Mutating a minibinder against a ferritin-like protein

Here is the target, a ferritin-like diiron domain-containing protein from Opitutaceae: MKNDKIIKLLKTAYSAELESVQNYLANSVWLDGIRAREVSEALAADVTDELGHAQQIAQRLKQLDACPPGSMDLERSQKNLQPSKDPTDVRHVVEGSLAAERDAVYTYREIIEVCDGVDPVTQDLAVRILADEEKHRTLFEGFLKSLDRDKAA

And here is our starting design, a minibinder of 90 residues: GEAEFDRIYDEMLNDPKLINRFEIIFLDDGDETDAEILEKMRKYARFRLEEQYGGGLSEELIERVIDRLEEKWRPVLEKHQRELERERRQ

A model of the two together, with the target as the first chain:
């Protein structure tokens, strides 16, 4: 059933949103240095967005008669976004955050495709969240461009 | 070389995120052929390789790893599809 695939993808997205909340918060506090302020502020703002996304997904899962996973059942995969021992390693955080945003974009595009013609409510939710994730991706891509330019100079 | 391929293939083969997404892709709802399912698997594997290694891999290495992953997973897909066909006929 496409409904089973939709529910599993929503649980994957839910887990990723909450993992990003945790890792973005940790890194937003941990970062030090000249470039850290702008990146920390972006991460902190994204924490709010990601938590709101998680709430909307959980509400949709309940409407589909599925229980949102509790903390013991959350999928975790963001090994590249764990806080570094060196709090001045801004590149590590930008690269890890960009990877998390690209993964979110991929997942929401898959949800949109699977829902097409069968679940317009979930599709609409995924489209709205995708727009936020693409904005986040663009921001972190910009940070990375700046860091790459400094390295090449 | 061969050591770099072996390392990357082993890391991808045992990547829980890749495994979990492949299992979701396998959920056949009757709308997709085996070829379409395998194409989605290859697309996701490429995405994971590019994210994991920052785009630093040659195209030849990427394709070789993806081909080997497909070889590993094709029998699993075929077994799953045979089981679904049996259930539909019941």
């Amino acid at each position: 059933m496409k409904n089973d695939k939709i529910i599993k993808l929503l649980k994957t997205a839910y887990s990723a949103e909450l993992e990003s909340v945790q890792n973005y918060l940790a890194n937003s506090v941990w970062l030090d240095g000249i470039r850290a302020r702008e990146v920390s502020e972006a991460l902190a703002a994204d924490v709010t967005d990601e938590l709101g996304h998680a709430q909307q997904i959980a509400q949709r899962l309940k409407q589909l008669d599925a229980c949102p996973p509790g903390s013991m059942d959350l999928e975790r995969s963001q090994k590249n976004l764990q806080p570094s021992k060196d709090p001045t390693d801004v590149r590590h955080v930008v690269e890890g955050s960009l990877a998390a945003e690209r993964d979110a974009v991929y997942t929401y595009r898959e949800i949109i495709e699977v829902c097409d013609g069968v679940d317009p409510v979930t599709q609409d939710l995924a489209v709205r969240i995708l727009a936020d994730e693409e904005k986040h991706r663009t921001l972190f891509e910009g940070f990375l461009k700046s860091l790459d330019r400094d390295k090449a100079a | 070389g061969e050591a770099e391929f072996d390392r990357i293939y082993d890391e991808m083969l045992n990547d829980p995120k890749l495994i979990n997404r492949f299992e979701i892709i396998f959920l056949d709802d009757g709308d997709e052929t085996d070829a379409e399912i395998l194409e989605k698997m290859r697309k996701y594997a490429r995405f994971r390789l590019e994210e994991q290694y920052g785009g630093g891999l040659s195209e030849e290495l990427i394709e070789r790893v993806i081909d080997r992953l497909e070889e590993k997973w094709r029998p699993v897909l075929e077994k799953h599809q045979r089981e679904l066909e049996r259930e539909r006929r019941q």

The site is mostly helical. On the target, one stretch presents K2, D4, K5, K8, L9 and T12, another runs from A99 to E113, and a loop contributes S77 and N80. The binder meets it with its second and third helices and the loop between them. Every structure and outcome here is a model's prediction, not a laboratory measurement. We compare each mutant with the best design so far, which we call the template.

Mutant 1. What L27M produces is tighter predicted binding. In the binder's loop, L27 rests against the target's K5 and K8 and hydrogen-bonds to K5 through its backbone. Methionine keeps all of this and also reaches D4. Its longer, flexible chain probably lies more easily along the greasy stems of these charged residues. This becomes our template.

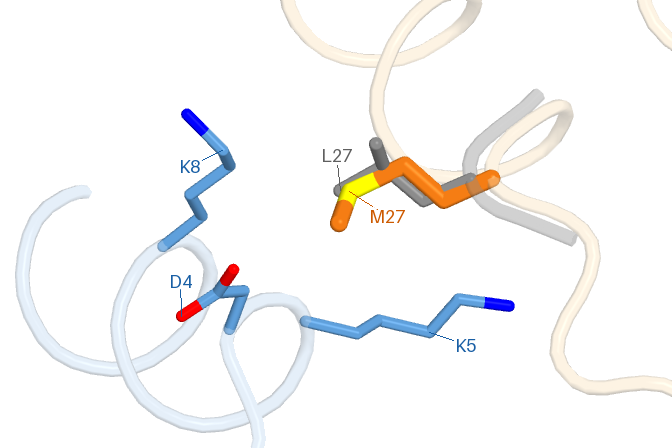
L27M near the target's D4, K5 and K8, with the old side chain in gray, the new one in orange and target residues in blue. Here and below, any dashes link polar atoms that lie close in one sampled model; a bond that most other predictions lack is treated as absent in the text.

Mutant 2. When K17R is introduced, the modelled complex is weaker. K17, on the binder's second helix, hydrogen-bonds to the target's S77 and forms a salt bridge with D103. Arginine keeps the bridge and still touches S77, but loses the hydrogen bond, and the binder's E32 parts from the target's K5. Preserving the charge is apparently not enough, so K17 stays.

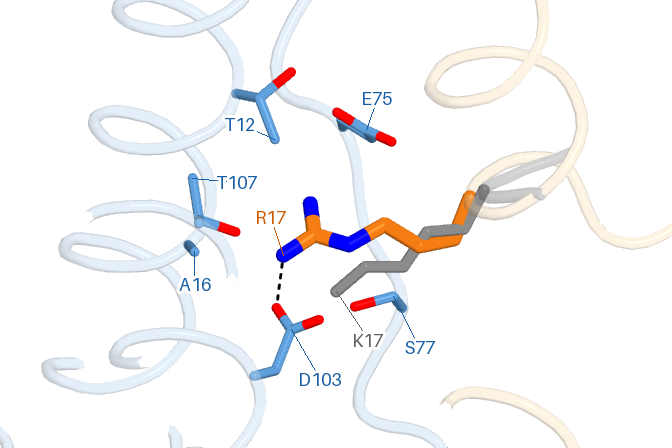
K17R, shown with the target's T12, A16, E75, S77, D103 and T107.

Mutant 3. We set F47R against the template, and its predicted binding is far worse. F47, on the third helix, lies against the target's R102, D103 and Y106. Arginine still meets Y106 and hydrogen-bonds to the backbone of R102, but the rest of that packing goes. The binder's Y44 also loses its hydrogen bond to Y106, and R21 leaves the target's L9. A long, charged chain seems a poor substitute for a ring here.

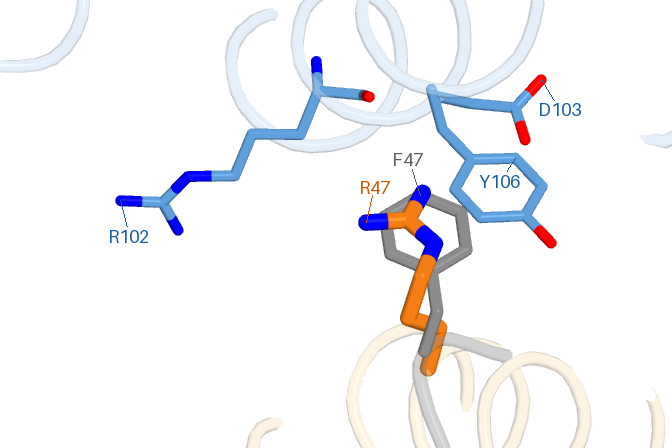
F47R beside the target's R102, D103 and Y106.

Mutant 4. Y44M yields much weaker predicted binding. The binder's Y44, about a turn from F47, leans on the target's Y106 and hydrogen-bonds to it through the backbone. Methionine retains contact but not the bond. Farther off, the binder's M27 and E32 lose their polar links to the target's K5, and new links to K8 and D103 do not compensate. The tyrosine ring may help set how the whole binder sits.

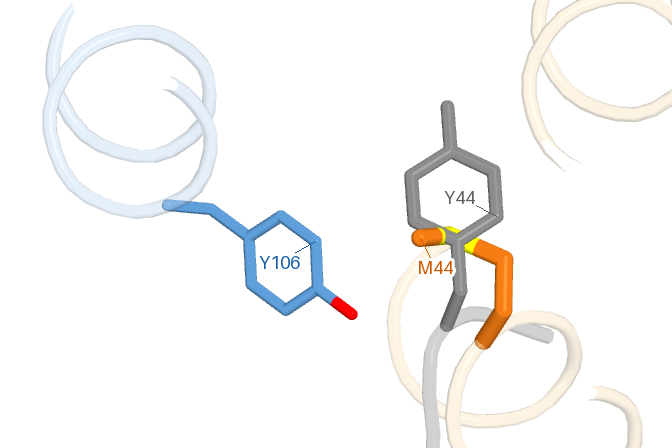
Y44M and the target's Y106.

Mutant 5. With Y44W in place, the complex is predicted to be far weaker. Where tyrosine sits against the target's Y106, we now have no reliable bound arrangement, and so no new contacts to read. Tryptophan is aromatic too, but its larger ring system may not fit the space.

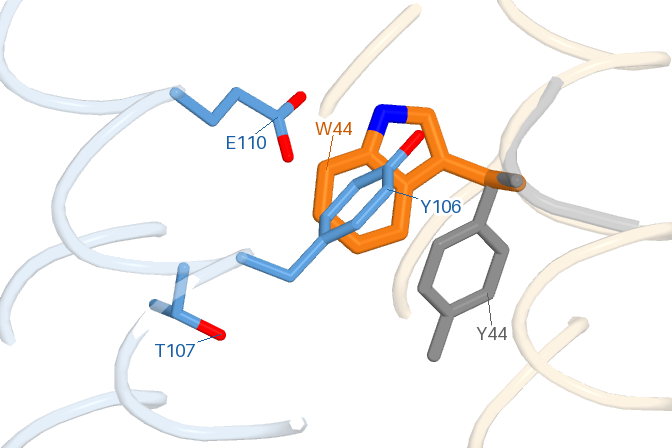
Y44W, laid onto the earlier design's pose, with the target's Y106, T107 and E110.

Mutant 6. Compared with the template, F47Y is expected to bind less well. Tyrosine keeps phenylalanine's contact with the target's D103 and Y106, and adds hydrogen bonds to the side chain and backbone of D103, but it gives up R102. Extra hydrogen bonds need not be a gain: making room for the hydroxyl may push the ring out of a comfortable position.

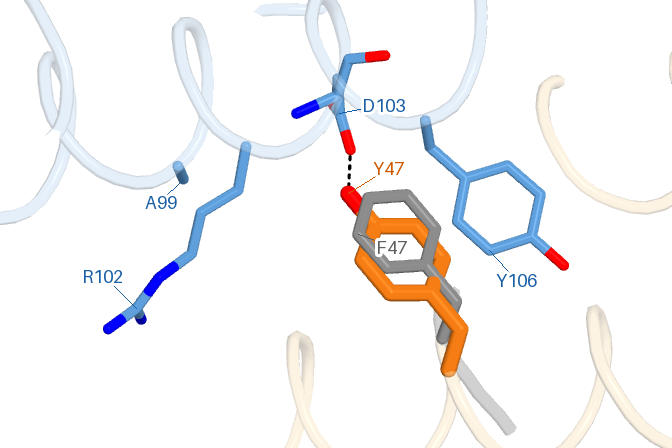
F47Y among the target's A99, R102, D103 and Y106.

Mutant 7. The result of I24Q is a large drop in predicted binding. I24, on the binder's second helix, nestles against the target's L9 and K8. With glutamine, the model cannot place the binder with any confidence. The likely reason is that a polar amide serves poorly on a greasy patch made of a leucine and a lysine stem.

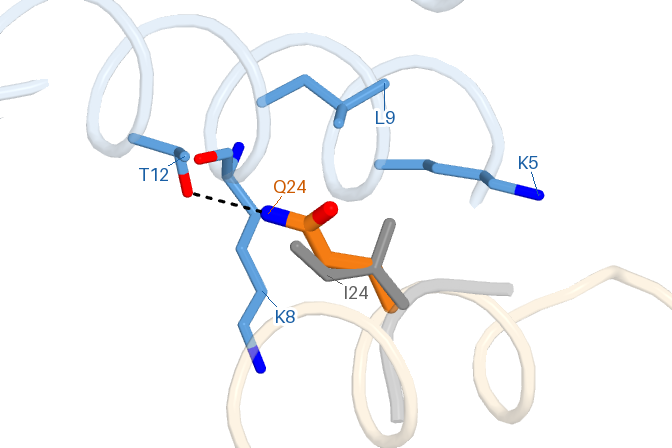
I24Q facing the target's K5, K8, L9 and T12.

Mutant 8. When we introduce R64K, the modelled complex is about as tight as before. This position is on the binder's fourth helix, and neither residue makes lasting contact with the target. Elsewhere, the target's K5 trades a salt bridge with the binder's E32 for a hydrogen bond to the backbone of I25. We keep the template.

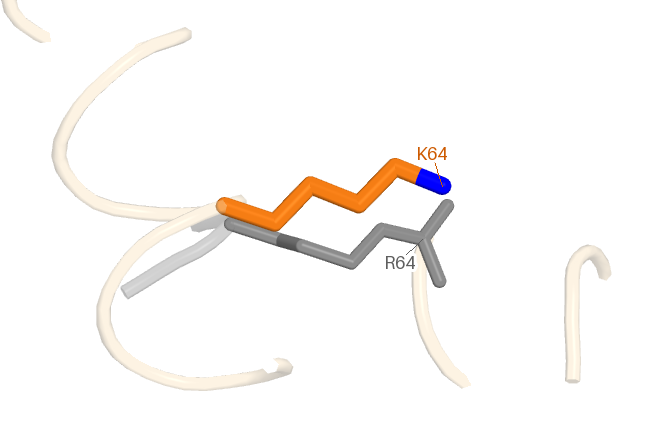
R64K, with no target residue close enough to draw.

Mutant 9. Next to the template, Q52I comes out roughly equivalent in predicted binding. Glutamine and isoleucine alike only graze the target's N80 from the binder's third helix. The neighbouring E51 shifts from the target's R102 toward D103, and the binder's R21 leaves L9, at no clear net cost. A greasy side chain seems to have little to grip here, and we do not adopt it.

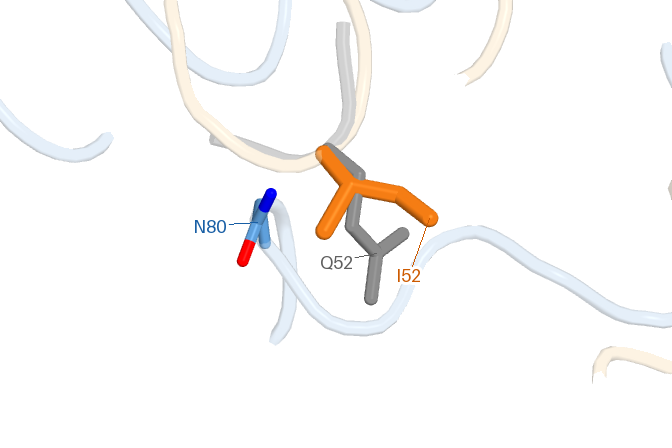
Q52I near the target's N80.

Mutant 10. What K17L gives us is weaker predicted binding. Leucine still touches the target's S77, but it can make neither lysine's hydrogen bond to that serine nor its salt bridge to D103. This suggests that the charged tip of K17 earns its place, beyond any packing by its stem.

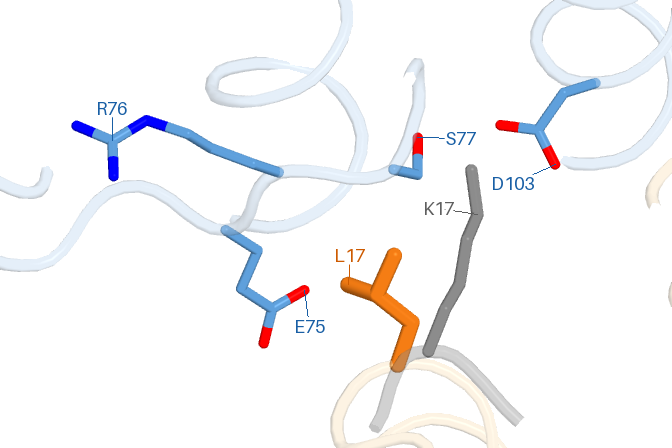
K17L with the target's E75, R76, S77 and D103.

Mutant 11. Once R21K is made, the computed complex is much weaker. In the template, R21 on the second helix touches the target's L9, hydrogen-bonds to T107 and pairs with E110. Lysine holds on to E110 alone. The binder's K17 also loses its hydrogen bond to S77, and M27 and E32 lose their polar links to K5. Arginine's broad, branched tip probably lets it join both target helices in a way lysine cannot.

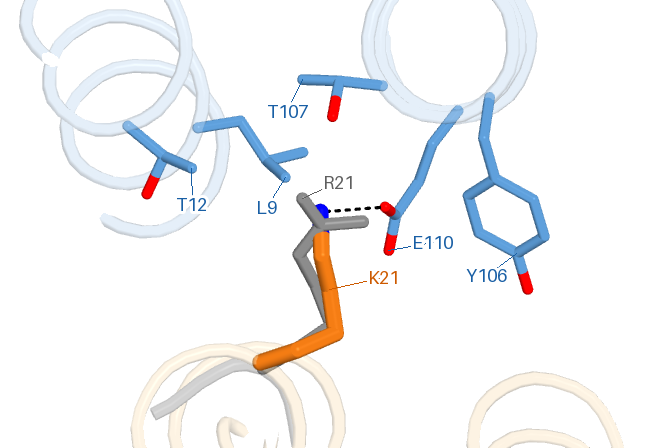
R21K amid the target's L9, T12, Y106, T107 and E110.

Mutant 12. Weighed against the template, K40L is a worse binder in the prediction. K40, on the third helix, forms a salt bridge with the target's E113. Leucine loses it and merely brushes Y106. The binder's I25 and D29 gain links to the target's K5, but these apparently do not repay the loss of the charge pair.

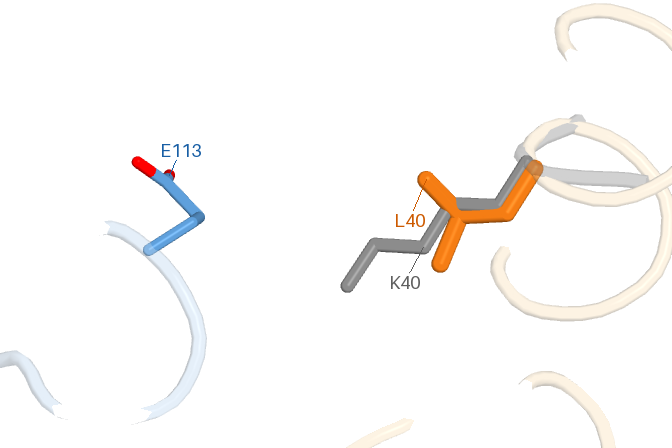
K40L and the target's E113.

Mutant 13. F47H produces tighter predicted binding. Like phenylalanine, histidine lies against the target's D103 and Y106; it lets go of R102 and adds a hydrogen bond to D103. The backbone of the binder's Q52 now bonds to the target's N80, while E51 moves from R102 to sit near the like-charged D103. The binder's R21 and E32 lose L9 and K5, respectively. Tyrosine also bonded to D103 and fared worse, so the advantage may lie in offering that bond from a smaller ring. Our template now carries both M27 and H47.

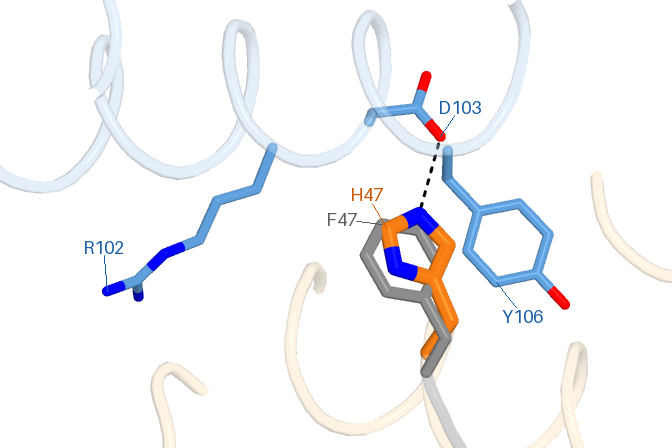
F47H beside the target's R102, D103 and Y106.

Mutant 14. When K17R is introduced into this new template, the modelled complex is weaker. This time arginine keeps lysine's hydrogen bond to the target's S77 and its salt bridge to D103, and even adds a bridge to E75. The contacts do not explain the result. They do warn us against blaming the earlier K17R outcome solely on a missing hydrogen bond.

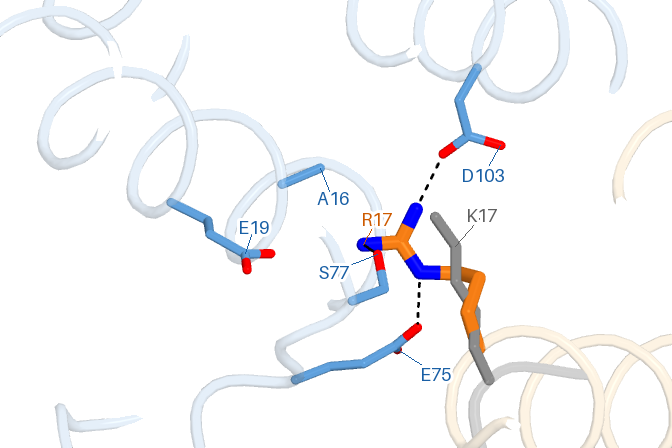
K17R on the H47 template, with the target's A16, E19, E75, S77 and D103.

Mutant 15. We compare L77M with the template, and predicted binding is essentially the same. The binder's position 77 is on the fourth helix, where neither leucine nor methionine keeps in touch with the target. The binder's R21 regains contact with the target's L9, without evident benefit. The template stands.

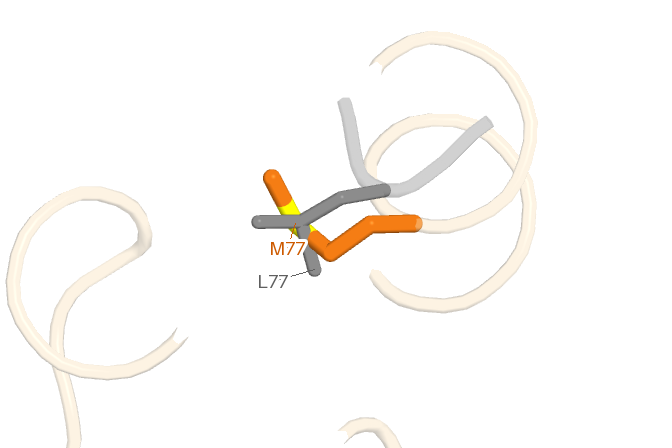
L77M, with no target residue near enough to show.

Mutant 16. What comes of Y44I is far weaker predicted binding. Tyrosine's packing and backbone bond with the target's Y106 give way to a complex too uncertain to interpret. Isoleucine is hydrophobic, but it is short and branched, and presumably cannot reproduce the flat face of the ring.

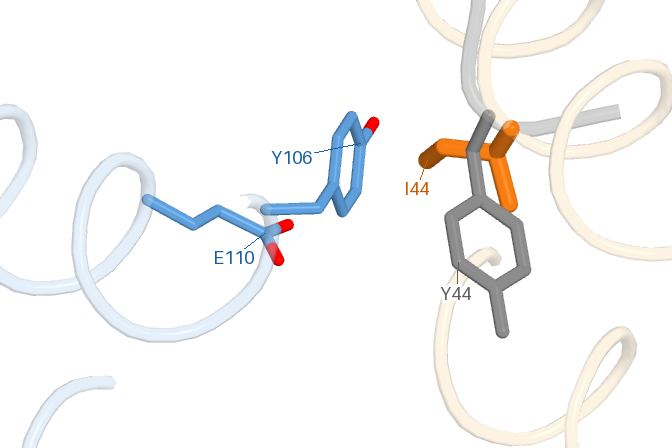
Y44I with the target's Y106 and E110.

Mutant 17. With D34E, the predicted complex is hardly different. Although this residue is on the binder's third helix, it has no stable contact with the target as either aspartate or glutamate. The replacement keeps the charge and adds only a little length, so we stay with the template.

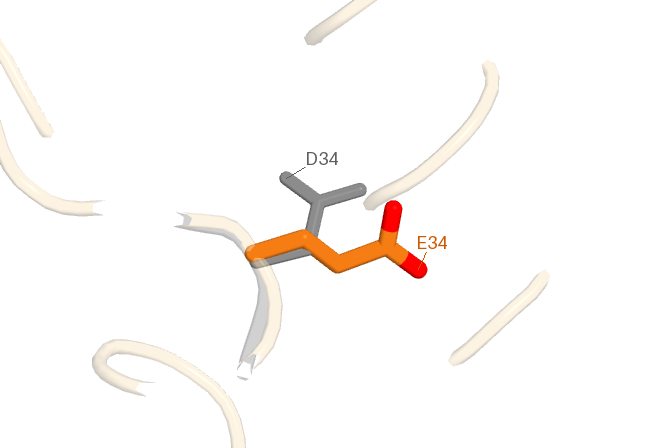
D34E, with no target residue within drawing range.

Mutant 18. Judged against the template, Y44V is expected to bind far worse. Valine still touches the target's Y106, but tyrosine's backbone hydrogen bond is gone. The binder's K43 also leaves Y106, and K40 loses E113, while its second helix picks up polar contacts with the target's K8, T12 and D103. As with methionine, the interface rearranges, which suggests that simply touching Y106 is not enough.

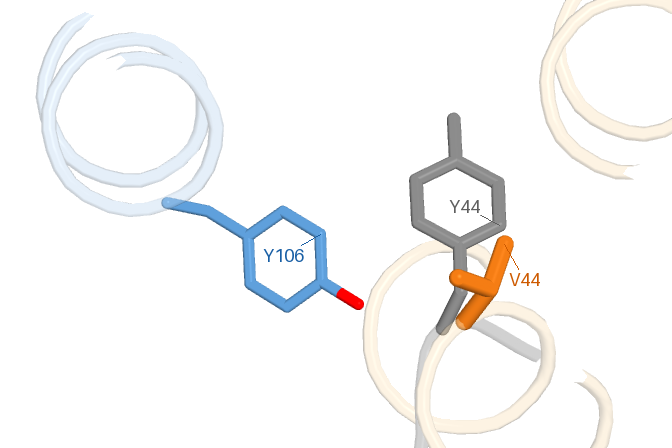
Y44V next to the target's Y106.

The best design overall carries L27M and F47H, and it is predicted to bind better than the starting design, with a confidently modelled interface. Its sequence is: GEAEFDRIYDEMLNDPKLINRFEIIFMDDGDETDAEILEKMRKYARHRLEEQYGGGLSEELIERVIDRLEEKWRPVLEKHQRELERERRQ

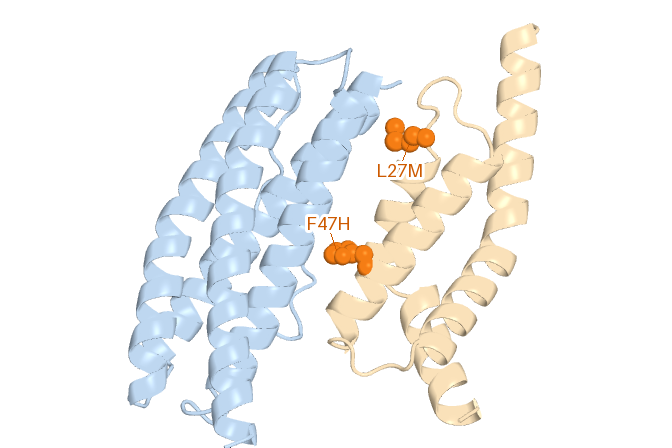
The whole final complex, with the target in pale blue, the binder in pale orange and the side chains that differ from the start as orange spheres.

So what does this target want? The predictions favor a pair of rings on the binder's third helix, both against the target's Y106. At binder position 44 that means tyrosine, since tryptophan, methionine, isoleucine and valine all cost a great deal. At 47 it means histidine, a compact ring that can also hydrogen-bond to the target's D103, ahead of phenylalanine, tyrosine or arginine.

Around these, the predictions favor particular positive side chains on the binder: lysine at 17 for the target's S77 and D103, arginine at 21 for T107 and E110, and lysine at 40 for E113. Toward the target's first helix they favor hydrophobic ones, with isoleucine at 24 against K8 and L9, and methionine at 27 along D4, K5 and K8.

The replacements tried at binder positions 34, 52, 64 and 77 make little predicted difference. What the predictions counsel against is putting a polar residue at 24, removing the charge at 17 or 40, or treating lysine and arginine as interchangeable at the interface.